# Antibody Fv variants against a DUF1902 domain-containing protein

The target was a DUF1902 domain-containing protein from Campylobacterales.

Target sequence (residues cited without a prefix): MPAIFTANVEESDNDTWVIRLTDTEDTRQVICKDMDDFSKQLALMSEDYGSDIEVQWSKDDDVTDEHFYELHQQMAKIKEDLDLDD

Starting Fv (heavy chain H: and light chain L:, each numbered sequentially): VH: EVQLVQSGAEVKKPGASVKVSCKASGYRFEIYPMHWVRQAPGQGLEWIGGIRLLNDEIKYRQKFQGRVTMTADTSTSTVYMELSSLRSEDTAVYYCARKNRKINPFRIRPAGVVWGQGTLVTVSS VL: DVQVTQSPSSLSASVGDRVTITCRSSQSILNHRGRSFLSWYLHKPGKAPQLLIYEVSNRASGVPDRFSGSGSGTDFTLTISSLQPEDFATYYCMQGLKTTGTFGQGTKVEIK

All structures and changes in binding were computed predictions, not laboratory measurements.

## H:I31→D/H:R52→D

In the starting Fv, the first baseline, H:I31 grazed S39, K40 and A43, while H:R52 formed a salt bridge with E47. The predicted outcome of replacing both with aspartate was a large loss of target engagement. No reliable pose emerged. Charge reversal beside E47 was a plausible cause, although neither replacement was tested alone.

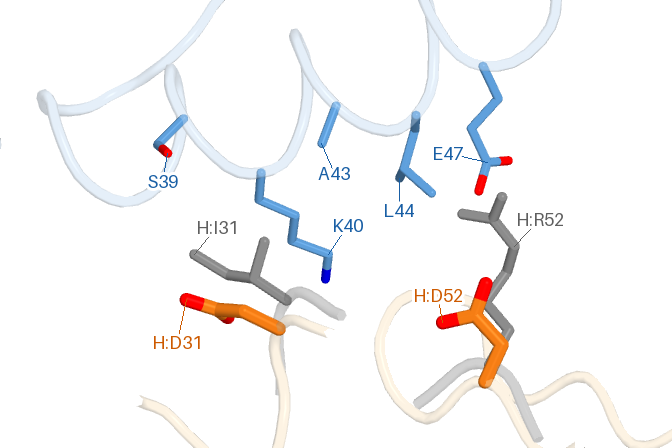
H:I31→D/H:R52→D near S39, K40, A43 and E47, with old side chains gray, new ones orange and target residues blue. Only one of the repeated predictions is pictured each time, with dashes for its possible hydrogen bonds; the discussion ignores those that don't recur across predictions.

## H:I108→P/L:R33→S

H:I108 lay against L42 and I53, and L:R33 paired with E25 and D52 while contacting M1, A3 and Y49. With proline and serine in their places, the binder was expected to bind far less tightly. The complex could not be modelled with confidence. Lost hydrophobic packing, lost charge pairing or both may have been responsible.

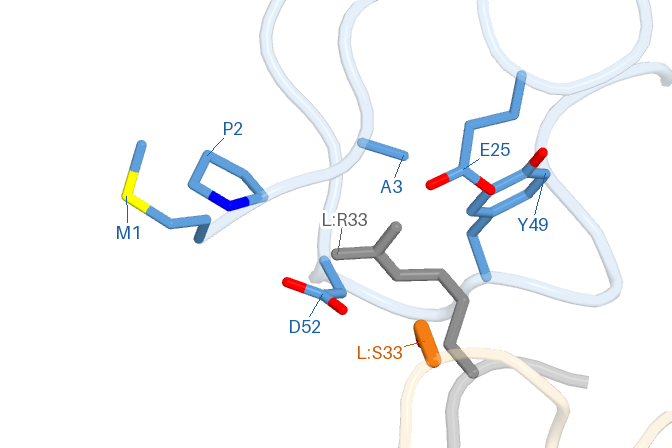
L:R33→S laid onto the earlier pose, with M1, A3, E25, Y49 and D52.

## H:K102→H/H:I108→Y

Histidine replaced H:K102, which brushed D83 and L84, and tyrosine replaced H:I108 beside L42 and I53. The pair was predicted to render the binder far less potent at binding than the baseline. Its placement was uncertain. Tyrosine may have been too bulky, or the lysine's charge may have mattered near the target's acidic C-terminus.

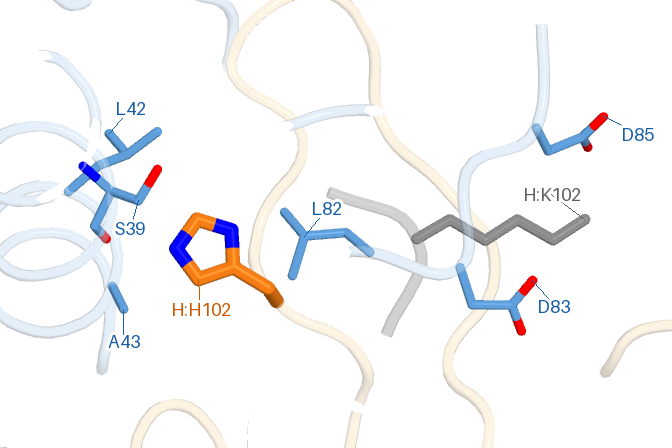
H:K102→H laid onto the earlier pose, with L42, L82, D83 and D85.

## H:P110→S/L:K98→G

This design examined serine for H:P110, which rested on S51, and glycine for L:K98, which skimmed E47 and D48. Modelled binding was enhanced, and the design became the baseline. Both new residues made only marginal contact, but H:I108 gained a backbone hydrogen bond with I53, and L:R33 gained salt bridges with D23 and D26. More flexible loops may have let these residues settle better.

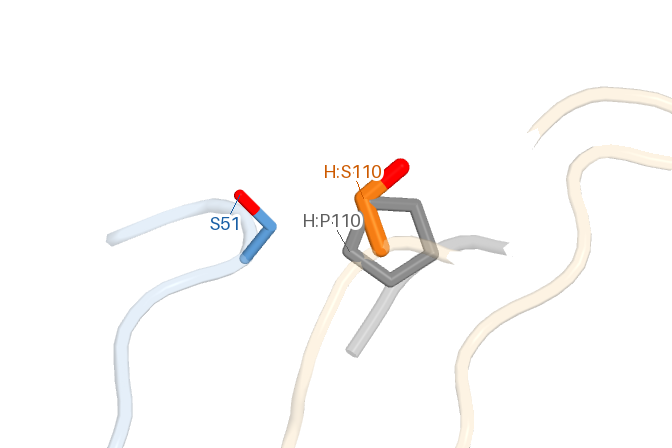
H:P110→S beside S51.

## L:R33→F/L:R35→V

L:R33 now paired with D23, D26 and D48, and both arginines hydrogen-bonded to Y49. When introduced here, phenylalanine and valine impaired predicted binding. L:F33 leaned on E25, while L:V35 found no stable contact. Hydrophobic side chains were probably poor substitutes for cations on this acidic surface.

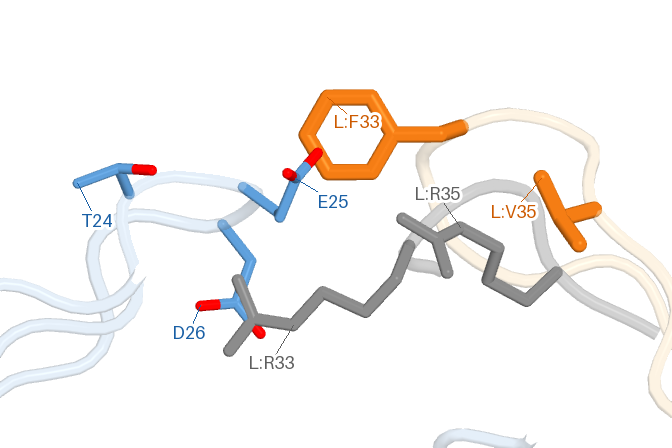
L:R33→F/L:R35→V near T24, E25 and D26, with the old binder laid onto the new pose.

## L:E55→Q

L:E55 contacted G50 and hydrogen-bonded to the backbone and side chain of S51. Its replacement with glutamine was computed to be roughly affinity-neutral, and the baseline was retained. L:Q55 only brushed Y49, G50 and S51, while H:I103 gained packing against L42. The lost bonds either contributed little or were offset.

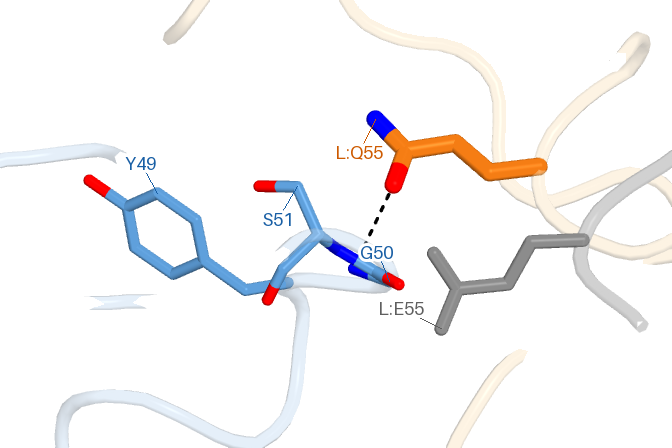
L:E55→Q beside Y49, G50 and S51.

## H:L54→V/H:N104→F

Valine replaced H:L54, which lay against K40 and L44, and phenylalanine replaced H:N104, which touched L84. The predicted outcome for target engagement was an improvement, and both were carried forward. H:V54 kept the L44 contact, H:F104 met L82, and H:R28 gained a hydrogen bond to S39. The shorter valine may have seated better on the target helix, but this design did not separate the two effects.

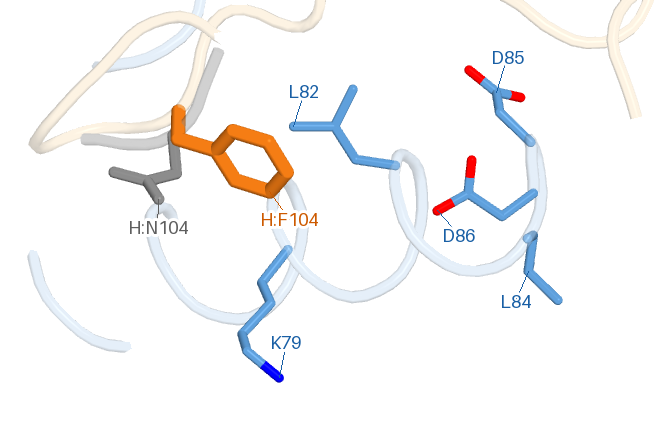
H:N104→F near K79, L82, L84 and D86.

## H:I108→L/L:F37→Y

H:I108 contacted L42 and I53, and L:F37 covered D48, Y49 and G50. With leucine and tyrosine at these positions, the binder was expected to bind much less tightly. No dependable pose was obtained. Both replacements were conservative, suggesting that at least one site was sensitive to exact shape.

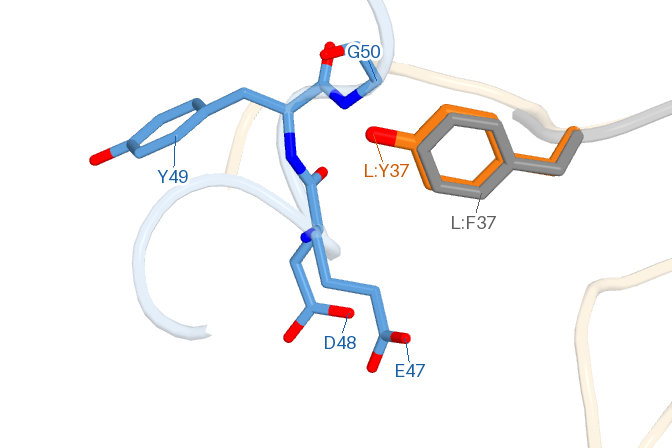
L:F37→Y laid onto the earlier pose, with E47, D48, Y49 and G50.

## H:F106→G/L:F37→S

Glycine replaced H:F106, which packed against W57 and shared a backbone hydrogen bond with V55, and serine replaced L:F37 over D48 to G50. The modelled binder was far less potent at binding than the baseline. The pose shifted, with H:G106 keeping only the backbone bond and L:S37 scarcely reaching D48. Backbone pairing apparently could not compensate for removing both rings.

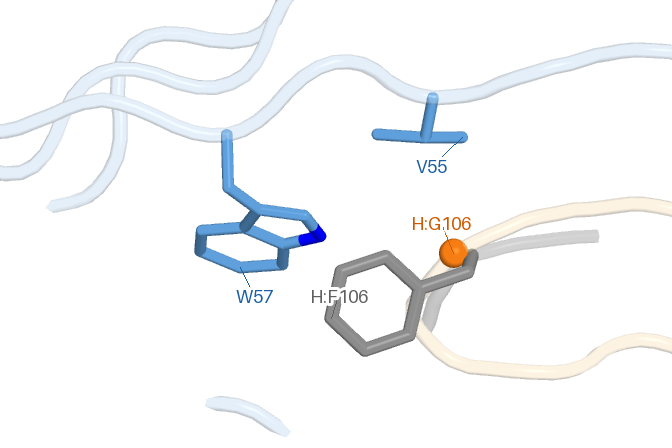
H:F106→G beside V55 and W57.

## H:K102→Q

Glutamine was examined in place of H:K102, which in this baseline lay against L82 and formed a salt bridge with D86. Predicted binding was greatly diminished. H:Q102 merely grazed D83, and H:R101 and L:N31 lost hydrogen bonds to the target backbone. This single replacement suggested that the acidic C-terminus favored a long, positive side chain.

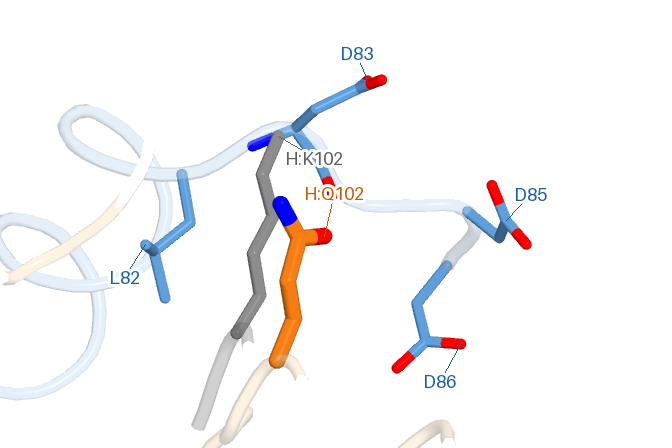
H:K102→Q near L82, D83, D85 and D86.

## L:R35→Q/L:G98→L

L:R35 hydrogen-bonded to the backbones of Y49 and D52 and paired with the D52 carboxylate, while L:G98 hardly reached E47. Introducing glutamine and leucine impaired computed binding. Neither held a lasting contact, and the pose moved. Loss of the arginine's interactions was a likely cause, though leucine may also have constrained its loop.

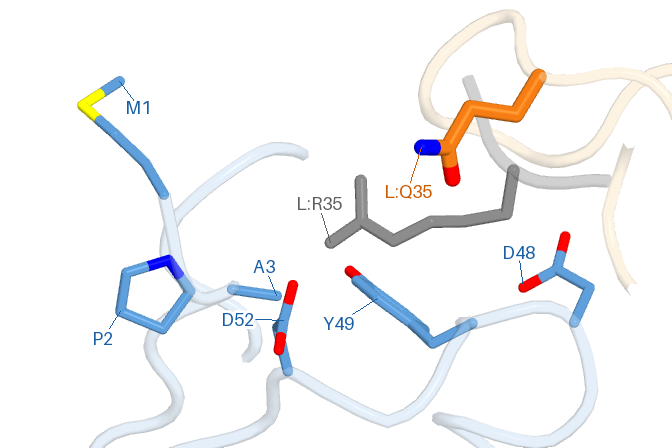
L:R35→Q near D48, Y49, D52 and the target's N-terminal residues.

## H:K99→G/L:S61→D

Neither H:K99 nor L:S61 contacted the target consistently. Their replacement with glycine and aspartate was predicted to be affinity-enhancing, giving a new baseline. The new residues also lacked steady contacts, but H:R101 gained packing against G50, as did H:I108 and L:E55 against S51. The benefit was presumably indirect and could not be assigned to either replacement.

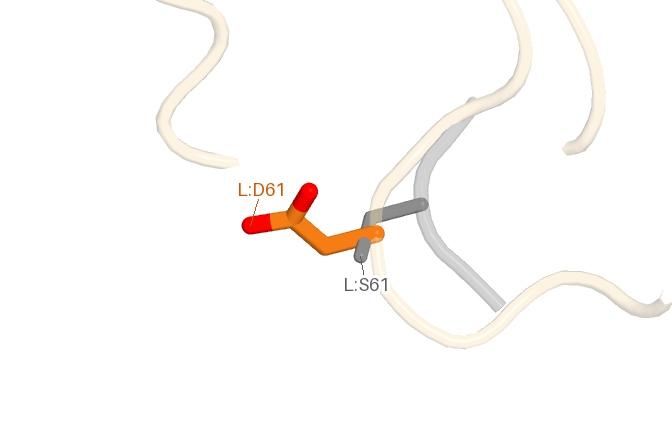
L:S61→D, with no target residue close enough to draw.

## H:P105→A

H:P105 sat against M35 and M75, with its backbone hydrogen-bonded to W57. The computed outcome of alanine here was a large loss of engagement. H:A105 kept the hydrogen bond but lost both methionine contacts. The proline ring probably filled this hydrophobic patch and may also have held CDR-H3 in shape.

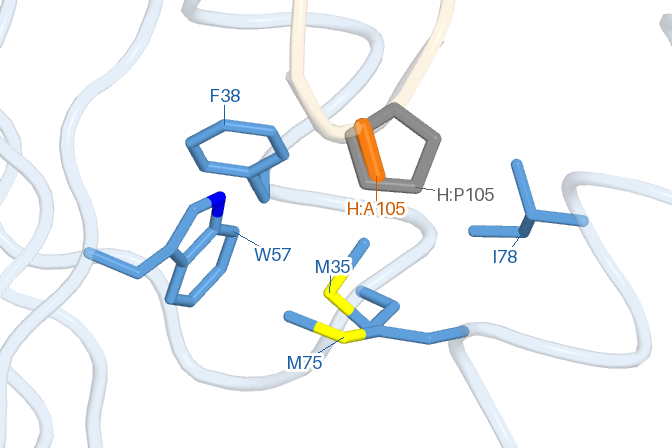
H:P105→A among M35, F38, W57, M75 and I78.

## H:V54→L/L:L30→K

H:V54 contacted K40 and L44, whereas L:L30 had no stable partner on the target. With leucine restored at the first site and lysine at the second, the binder was expected to bind far less tightly. H:L54 touched the same residues as valine and L:K30 held no contact, so local contacts did not explain the result. Elsewhere, some packing against S51 and D52 was lost.

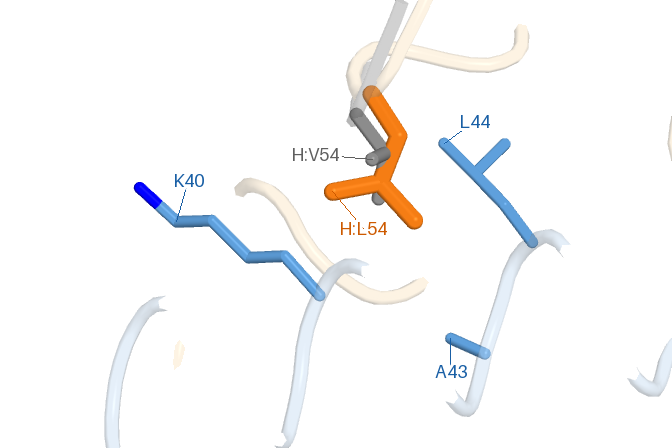
H:V54→L beside K40, A43 and L44.

## L:F37→R

Arginine replaced L:F37, whose ring lay across D48, Y49 and G50. This was predicted to leave the binder much less potent at binding than the baseline. L:R37 exchanged that packing for a hydrogen bond to the E47 backbone, and H:R101 lost its hold on G50. Despite the nearby acids, the site appeared to need the phenyl ring more than a positive charge.

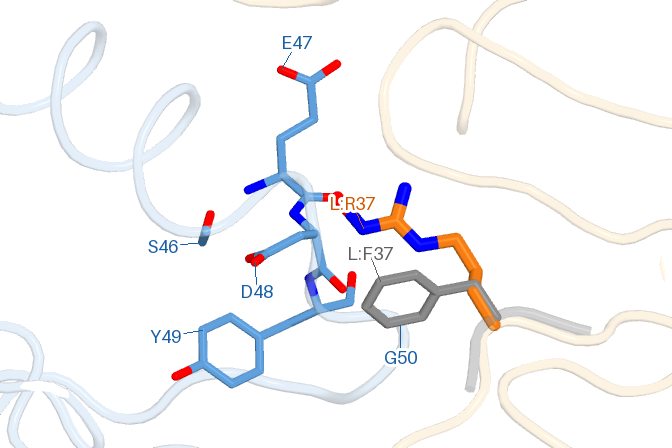
L:F37→R near S46 to G50, with the old binder laid onto the new pose.

## H:F104→Y/L:F37→L

This design examined tyrosine for H:F104, which lightly touched F38, L42, L82 and D83, and leucine for L:F37 over D48 to G50. Modelled binding was sharply diminished. In a shifted pose, H:Y104 packed against L82 and L:L37 retained only D48. Reduced coverage by leucine would fit the other L:F37 results, although tyrosine may have contributed.

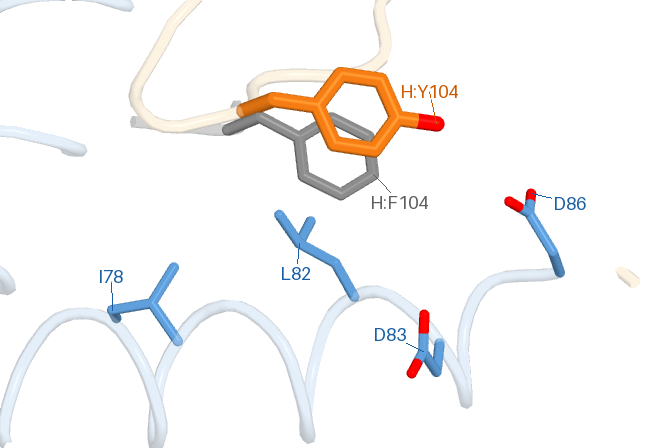
H:F104→Y near I78, L82, D83 and D86.

## H:F104→N

H:F104, in loose contact with F38, L42, L82 and D83, was returned to the starting asparagine. When introduced alone, this replacement improved predicted binding and was kept. H:N104 only brushed L42 and L84, but H:K102 gained packing against L84, H:F106 against M75 and H:I108 against L42. The smaller residue may have made room for its neighbors, hinting that the earlier gain from H:L54→V/H:N104→F came from valine.

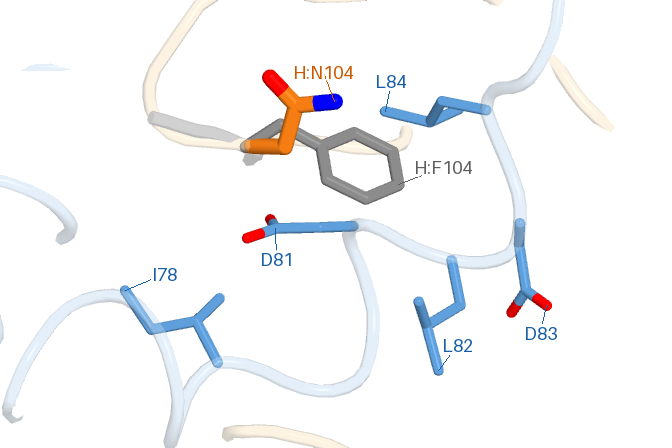
H:F104→N near I78, L82, D83 and L84.

## L:R33→P/L:L97→Y

L:R33 paired with D23, D26 and D48 and hydrogen-bonded to Y49, while L:L97 skimmed E47 and G50. Proline and tyrosine at these sites were computed to be strongly affinity-reducing. L:Y97 gained packing against D48, but L:P33 made no stable contact. Lost salt bridges, perhaps with a distorted CDR-L1, offered the likeliest explanation.

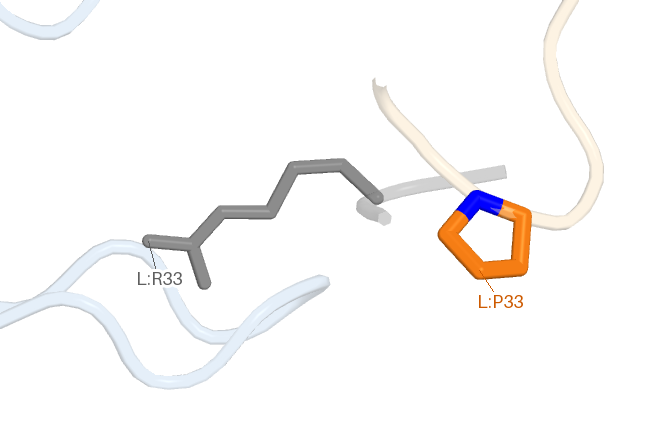
L:R33→P, with the old binder laid onto the new pose and no target residue close enough to draw.

## H:L54→V/H:K99→G/H:P110→S/L:S61→D/L:K98→G

The best design was the baseline reached with H:F104→N. It differed from the start by these five replacements and was predicted to bind far better, with a confidently modelled interface.

Final sequence: VH: EVQLVQSGAEVKKPGASVKVSCKASGYRFEIYPMHWVRQAPGQGLEWIGGIRLVNDEIKYRQKFQGRVTMTADTSTSTVYMELSSLRSEDTAVYYCARGNRKINPFRIRSAGVVWGQGTLVTVSS VL: DVQVTQSPSSLSASVGDRVTITCRSSQSILNHRGRSFLSWYLHKPGKAPQLLIYEVSNRADGVPDRFSGSGSGTDFTLTISSLQPEDFATYYCMQGLGTTGTFGQGTKVEIK

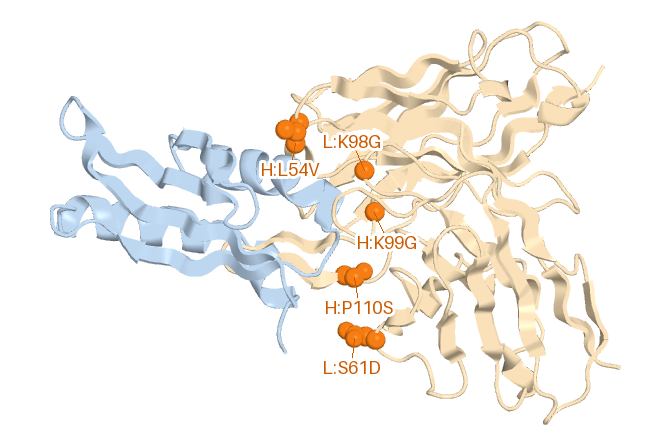
The final complex, with the target pale blue, the binder pale orange and side chains that differ from the start as orange spheres.

The predictions favored a CDR-H3 that combined backbone hydrogen bonds to the target's strand residues I53, V55 and W57 with hydrophobic packing. H:P105 met M35, M75 and I78, H:F106 met W57 and M75, and H:I108 met L42 and I53. In the light chain, they favored phenylalanine at L:37 across D48 to G50. Positive side chains suited the surrounding acids: L:R33 at D23, D26 and D48, L:R35 near Y49 and D52, H:R52 at E47, and H:K102 by the C-terminus. Single replacements supported H:K102, H:P105 and L:F37, whereas the evidence for the others came from pairs.

Predicted gains came mostly with smaller residues around this core, including valine at H:54, asparagine at H:104, serine at H:110 and glycine at H:99 and L:98. The predictions disfavored removing or reversing the interfacial positive charges, trimming the rings at H:105 and H:106, and replacing H:I108 or L:F37, where even a conservative pair fared poorly.